Interviewer: What chemical problem does this site pose?

Designer: The target, a TIGR02444 family protein from Pseudomonadota, presents helices where aromatic and aliphatic side chains lie among charged ones. A binder has to cover the greasy parts while accommodating the charges. The structures and outcomes here are all computed predictions, untested by experiment.

Interviewer: The target sequence is: MSEPSSEAARSLWDYATAVYSRPGIPESILWFQDHCRGDVPIILFISWCSIRGVPVDHQLLAQIEQMVSVWHRDVVAPLRGLRRDLKTDSKGIVQETVFAFREKLKALELEAEHLELNALATLSYDETASVVPVSDQKRLIESGLVQYLEQLKCDVDAQTKEKISAFIACLLPEKTANE

The starting minibinder, our first reference, is: SFFFDDFPPDERKVLEEKARAFAEAVERAKENEDPSLIIEPGAQYYKAAGQSAEQGRDILRDAIRNSKTSSIAELIERAAETLMWFLVFSKRRD

This is the structural model for those sequences.
């Protein structure tokens, strides 16, 4: 029980850190955060499931929302807001002191996202991974992201579709396909 | 790797040196079965990336203390990956 959950969390965690280091990935994911209120852990989770051949459909998206939406709204987002606000307004405290405090806020925000990711890992652990062709991985990522953004009431217009394609290209690059 | 490309060239050399030292410390810690060996090298890597050395130490101490892995080598690897999580996800958080 805790062992399978711990194993899934390690797998998702290793994936998330490796992927977020890739060129273009942070910018793509942050675009969805900024323009659609997308959640970084959820976007990473969708792509992790999709690469393993696990579809992210409306039922799984509902489970995702039920598991993490309150945590994100009441913990992650407020920590982020405080960190951002204190960057440009030290609230009458010595700026050097506030910047040291912001480092602690940043660490708490990252830990809160880490806990969110661990919770998400429990939603898809029992499915058997199989070898999945890259074309299927791309289709599953696109389908899962489109459904997620629609749940967020984000208009999936031409610009948004281009950003989804750019994200997929950064995540699953082909040797010469991007010339 | 591309992680270093996000840093100014004048800072990149020090960052690469600290990253190498941390990777070496991870291997040494596994060989000696001593997780404490990664703490200071990890803190110096975290500091070189523009973060707080004290927070880097706290991240690693917490990861080591809270680990439920069955082996010390796995514990060390998980702690190092926890630091990498914080490094990777913190650099676009200014």
């Amino acid at each position: 029980m805790s062992e399978p959950s711990s194993e899934a969390a390690r797998s998702l965690w290793d994936y998330a850190t490796a992927v977020y280091s890739r060129p273009g990935i942070p910018e793509s994911i942050l675009w969805f955060q900024d323009h659609c209120r997308g959640d970084v852990p959820i976007i990473l989770f969708i792509s992790w499931c999709s690469i393993r051949g696990v579809p992210v459909d409306h039922q799984l998206l509902a489970q995702i929302e039920q598991m993490v939406s309150v945590w994100h709204r009441d913990v992650v987002a407020p920590l982020r807001g405080l960190r951002r606000d204190l960057k440009t307004d030290s609230k009458g405290i010595v700026q050097e002191t506030v910047f040291a405090f912001r480092e602690k806020l940043k660490a708490l925000e990252l830990e809160a996202e880490h806990l969110e990711l661990n919770a998400l890992a429990t939603l898809s652990y029992d499915e058997t991974a199989s070898v999945v062709p890259v074309s299927d991985q791309k289709r599953l990522i696109e389908s899962g992201l489109v459904q997620y953004l629609e749940q967020l009431k984000c208009d999936v217009d031409a610009q948004t579709k281009e950003k989804i394609s750019a994200f997929i290209a950064c995540l699953l690059p082909e040797k010469t396909a991007n010339e | 790797s591309f992680f270093f490309d996000d840093f100014p060239p004048d800072e990149r050399k020090v960052l690469e040196e600290k990253a190498r030292a941390f990777a070496e410390a991870v291997e040494r810690a596994k060989e000696n079965e001593d997780p404490s060996l990664i703490i200071e090298p990890g803190a110096q890597y975290y500091k070189a990336a523009g973060q707080s050395a004290e927070q880097g130490r706290d991240i690693l101490r917490d990861a080591i203390r809270n680990s439920k892995t069955s082996s010390i080598a796995e514990l060390i690897e998980r702690a190092a990956e926890t630091l990498m999580w914080f490094l990777v996800f913190s650099k676009r958080r200014d």

What does F89→M do?

Designer: F89, on binder helix 5, rests against target A16, T17, Y20 and L44. The modelled interaction gets stronger, and this mutant becomes the reference. M89 keeps only Y20, but binder V88 gains target S21, and the binder's K91 backbone hydrogen-bonds to Y20. A flexible side chain may let the helix settle better.

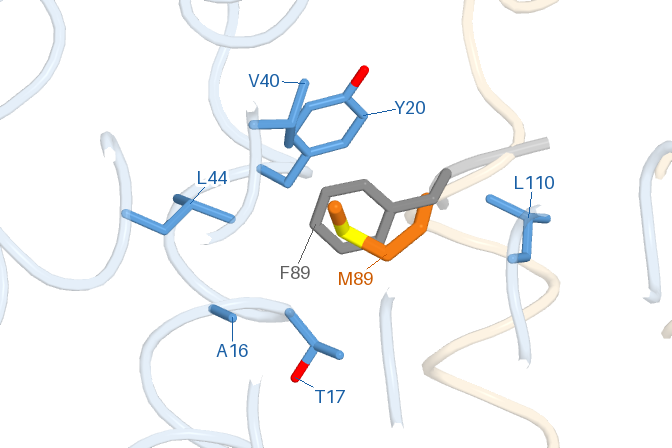
F89→M near target A16, T17, Y20 and L44, with the old side chain gray, the new one orange and target residues blue. Throughout, dashed lines are the polar contacts of just the one model drawn; only those that persist from model to model count as bonds in the text.

Interviewer: And Q55→I + E81→S?

Designer: Q55, on helix 4, touches target A107 and hydrogen-bonds to the E103 backbone; E81, on helix 5, meets target W13 near D14. The modelled interaction gets much stronger, so both mutations stay. I55 lies against target E103 and K104, while S81 touches R10 and W13 and hydrogen-bonds to D14. Relieved charge repulsion and better packing could both contribute.

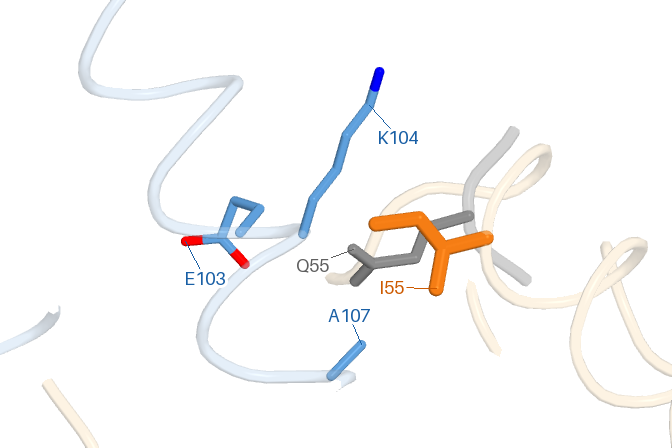
Q55→I beside target E103, K104 and A107.

Interviewer: What about R93→W?

Designer: This loop arginine forms salt bridges with target E109 and E113 and touches K106, though positive R80 and R83 are close. Tryptophan makes the modelled interaction much weaker. It contacts target R83, E109 and L110, which apparently cannot compensate for the lost bridges.

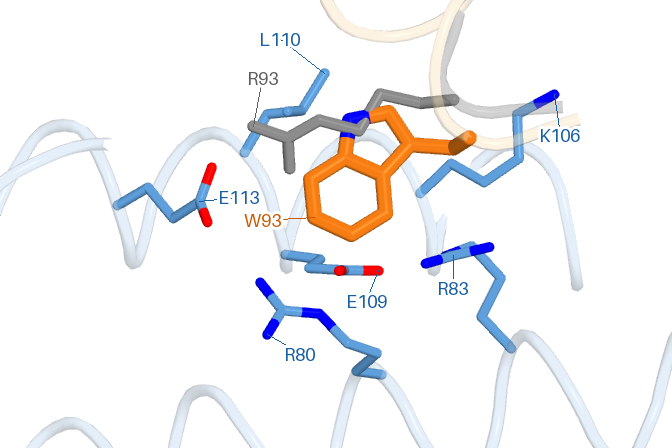
R93→W among target R83, E109, L110 and E113.

Interviewer: How does M89→V + D94→E fare?

Designer: M89 leans on target Y20, while terminal D94 only grazes R83, K87 and R102. The modelled interaction is far weaker. The mutant cannot be placed reliably, so contacts offer no explanation and neither mutation can be singled out.

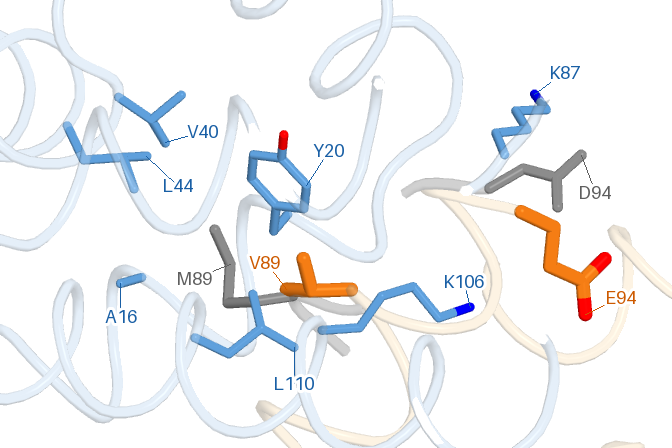
M89→V + D94→E with target Y20, K87 and L110.

Interviewer: And F86→Y + R93→H?

Designer: F86, on helix 5, covers target A107, L110 and E111; R93 pairs with the target glutamates. Here the modelled interaction weakens greatly. Y86 keeps those neighbours and adds a hydrogen bond to E111, but H93 has no stable contact. Losing the bridges is a plausible cause, although tyrosine's effect is not isolated.

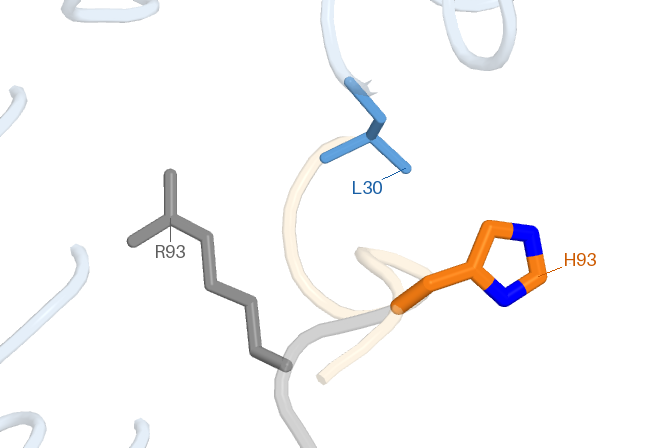
R93→H with target L30, the old binder overlaid on the new pose.

Interviewer: What happens with W85→L?

Designer: From helix 5, W85 contacts target A16, T17, E113, H114 and L117 and hydrogen-bonds to the L110 backbone. The modelled interaction becomes much weaker, with no dependable binding geometry. Leucine is probably too small to span this patch.

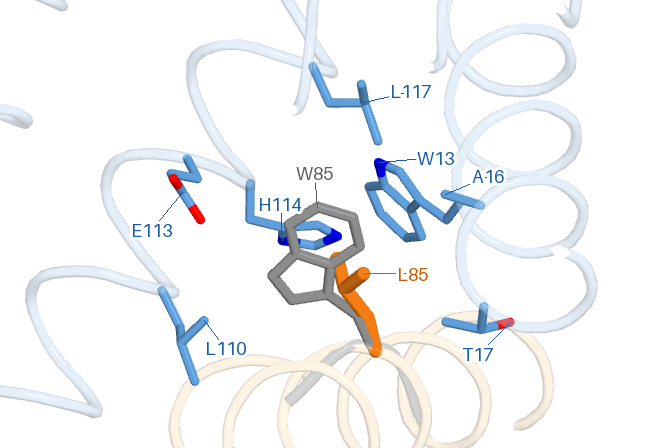
W85→L overlaid on the earlier pose, near target A16, H114 and L117.

Interviewer: And Q51→I + E74→L?

Designer: Loop residue Q51 brushes target E103 and K106, and E74, on helix 5, forms a salt bridge with target R10. The modelled interaction gets weaker. I51 and L74 merely skim target E103 and E7 respectively, suggesting that polar groups are surrendered for little burial.

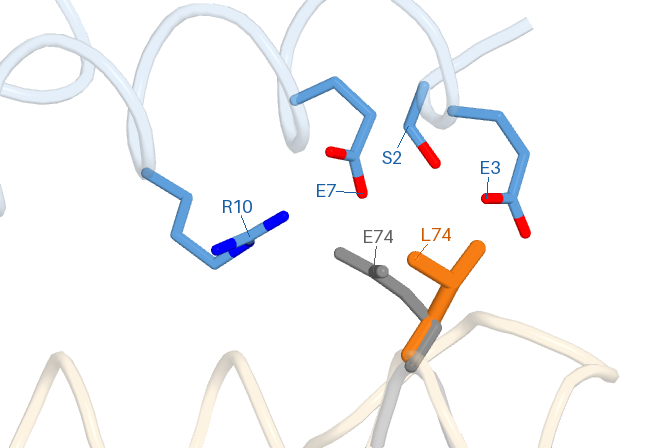
E74→L near target E7 and R10.

Interviewer: What does V88→H do?

Designer: V88, on helix 5, nestles against target T17, Y20 and S21. The result is a much weaker modelled interaction. H88 hydrogen-bonds to the T17 backbone and keeps S21 but loses Y20. Binder R78 also loses its bond to target S6, and binder T82 its contact with H114, so the larger polar ring may disturb the helix's seating.

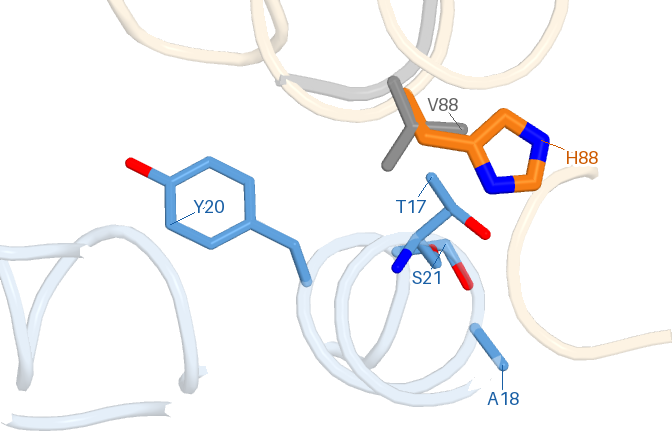
V88→H beside target T17, Y20 and S21.

Interviewer: How about D6→H + R92→F?

Designer: D6, on helix 1, has no consistent partner; R92, on helix 5, salt-bridges target E27 and touches L30. The modelled interaction strengthens greatly, making this the reference. H6 hydrogen-bonds to the target's S21 backbone, and F92 covers Y20, S21 and P26. Binder F3 and M89 also gain target S21 and L110 respectively. Covering this patch seems to outweigh the lost salt bridge, though the credit cannot be divided.

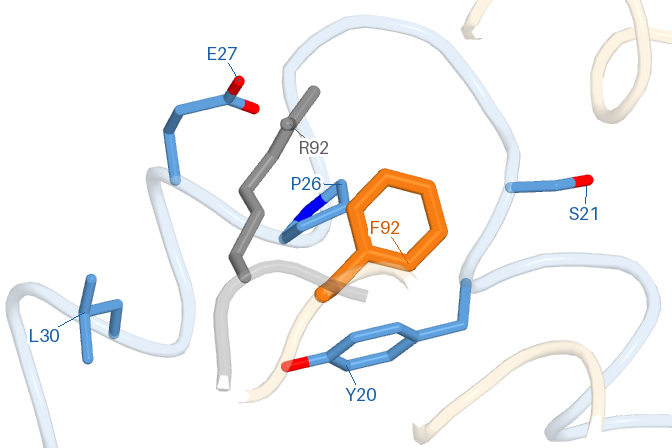
R92→F with target Y20, S21, P26 and E27.

Interviewer: And T82→W + D94→K?

Designer: T82, on helix 5, touches target H114. D94 now salt-bridges target K87, its backbone hydrogen-bonding to R83 and R102. This pair leaves the modelled interaction far weaker. W82 reaches target W13, E111 and H114, while K94 retains only the R102 bond. Lysine probably suits these positive surroundings poorly, and tryptophan may crowd the interface.

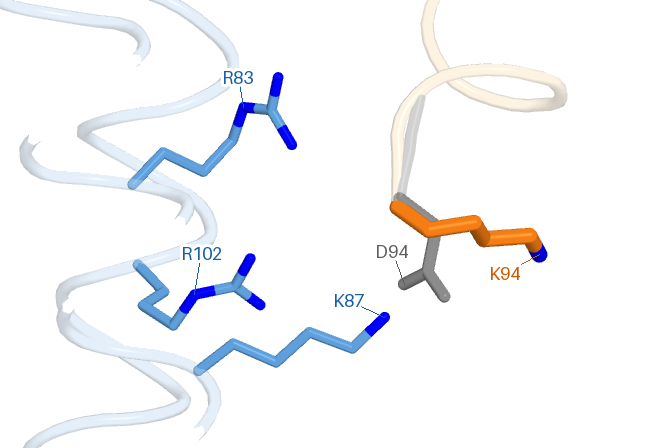
D94→K among target R83, K87 and R102.

Interviewer: What about I55→M + R93→Q?

Designer: I55 sits against target E103 and K104; R93 bridges E109 and E113 and contacts R83 and K106. The modelled interaction weakens. M55 keeps only K104. Q93 hydrogen-bonds to target E109 and the K106 backbone, but both salt bridges vanish, as does binder D94's with K87. Neutral hydrogen bonds may only partly replace charge pairing, and reduced packing at 55 could contribute.

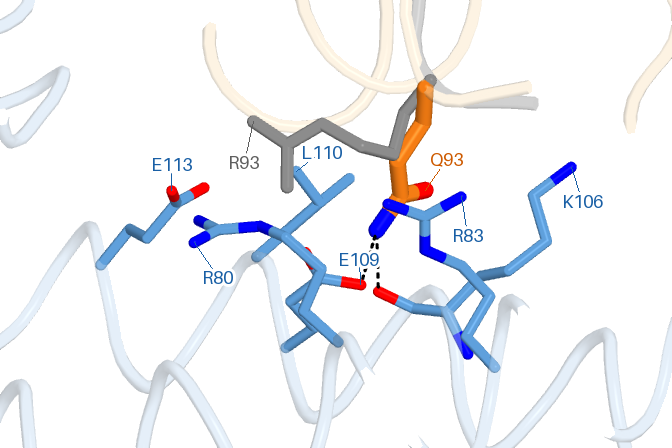
R93→Q near target K106, E109 and E113.

Interviewer: And M84→Y?

Designer: M84, on helix 5, hardly reaches target T17. The modelled interaction is essentially unchanged, and the reference stands. Tyrosine also just grazes T17, so its ring presumably finds little to cover.

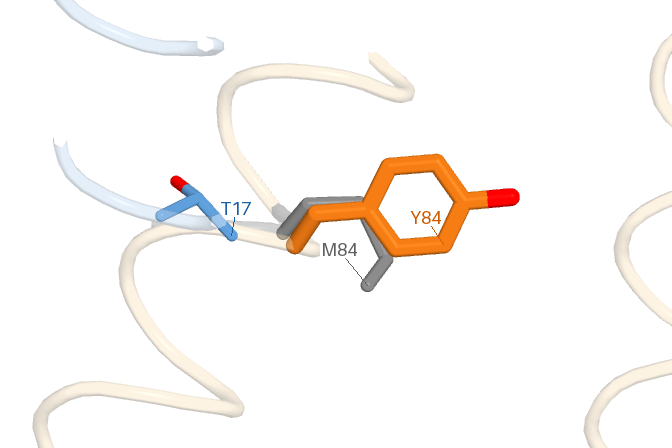
M84→Y beside target T17.

Interviewer: What follows from I55→R + W85→R?

Designer: I55 contacts target E103 and K104, and W85 occupies the patch around A16, H114 and L117. The modelled interaction gets much weaker, and the binder shifts. R55 touches target A107, while R85 turns to D14, T17 and A18, salt-bridging D14. Burying a charge in the old patch is probably costly, though both mutations may matter.

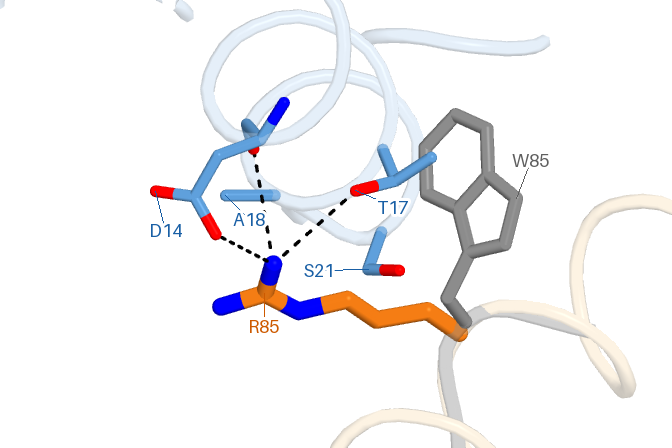
W85→R with target D14, T17 and A18, the old binder overlaid on the new pose.

Interviewer: And E77→K?

Designer: E77, on helix 5, forms a salt bridge with target R10. The modelled interaction holds about level, and the mutation is not kept. K77 lies against R10 despite their like charges, but binder E74 takes over the bridge, which may compensate.

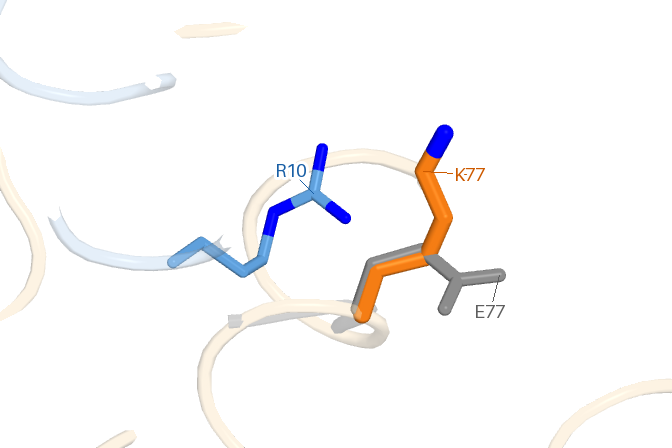
E77→K beside target R10.

Interviewer: How does R78→E + W85→F fare?

Designer: R78, on helix 5, touches target R10 and W13 and hydrogen-bonds to the S6 backbone; W85 fills its patch and bonds to the target's L110 backbone. The modelled interaction stays about the same, leaving the reference in place. E78 retains W13, and F85 contacts target A16, H114 and L117. Given leucine's result, an aromatic face seems more important at 85 than the hydrogen bond, although the accompanying mutation clouds the comparison.

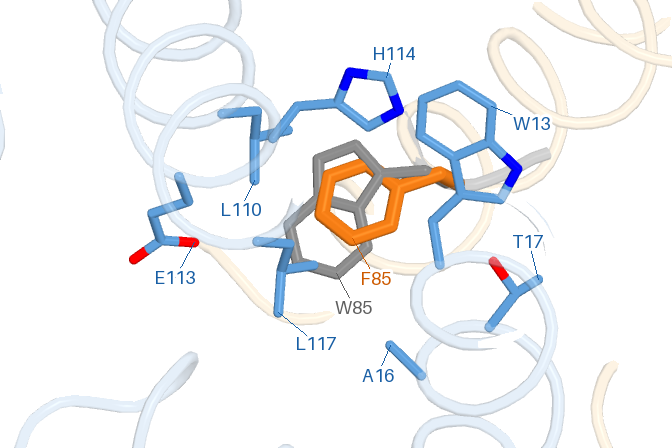
W85→F among target A16, L110, H114 and L117.

Interviewer: And K68→V + M84→G?

Designer: Loop residue K68 has no lasting target contact, and M84 skims target T17. There is no appreciable change in the modelled interaction, so neither is retained. V68 and G84 are similarly detached, suggesting that both positions are peripheral.

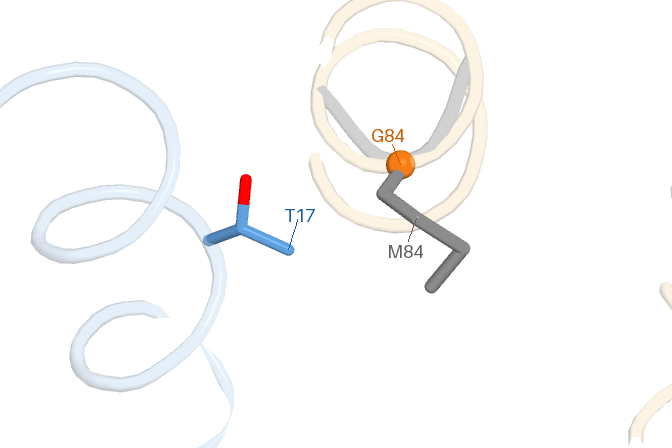
M84→G near target T17.

Interviewer: Which design comes out best overall?

Designer: The one carrying D6→H + Q55→I + E81→S + F89→M + R92→F. Its modelled interaction is much stronger than the start's, and its interface is confidently predicted.

Its sequence is: SFFFDHFPPDERKVLEEKARAFAEAVERAKENEDPSLIIEPGAQYYKAAGQSAEIGRDILRDAIRNSKTSSIAELIERAASTLMWFLVMSKFRD

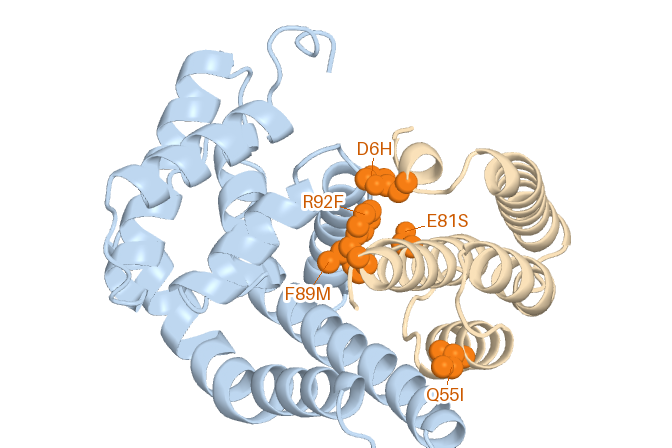
The final complex, with the target pale blue, the binder pale orange and side chains differing from the start as orange spheres.

Interviewer: So what does this target want from a binder?

Designer: The predictions favor an interface carried by helix 5 and the following loop. That means an aromatic at 85 against target A16, H114 and L117, compact valine at 88, flexible methionine at 89 by target Y20, and arginine at 93 for target E109 and E113. Binder F86 covers target A107 and L110, and D94 pairs with target K87.

From paired mutations, they also favor isoleucine at 55 with a small, neutral hydrogen-bonding residue at 81, and histidine at 6 with phenylalanine at 92. Positions 68, 77 and 84 appear tolerant. The predictions argue against leucine at 85, histidine at 88 and removing the charge at 93, and, less separably, against arginine at 85, bulk at 82 or lysine at 94.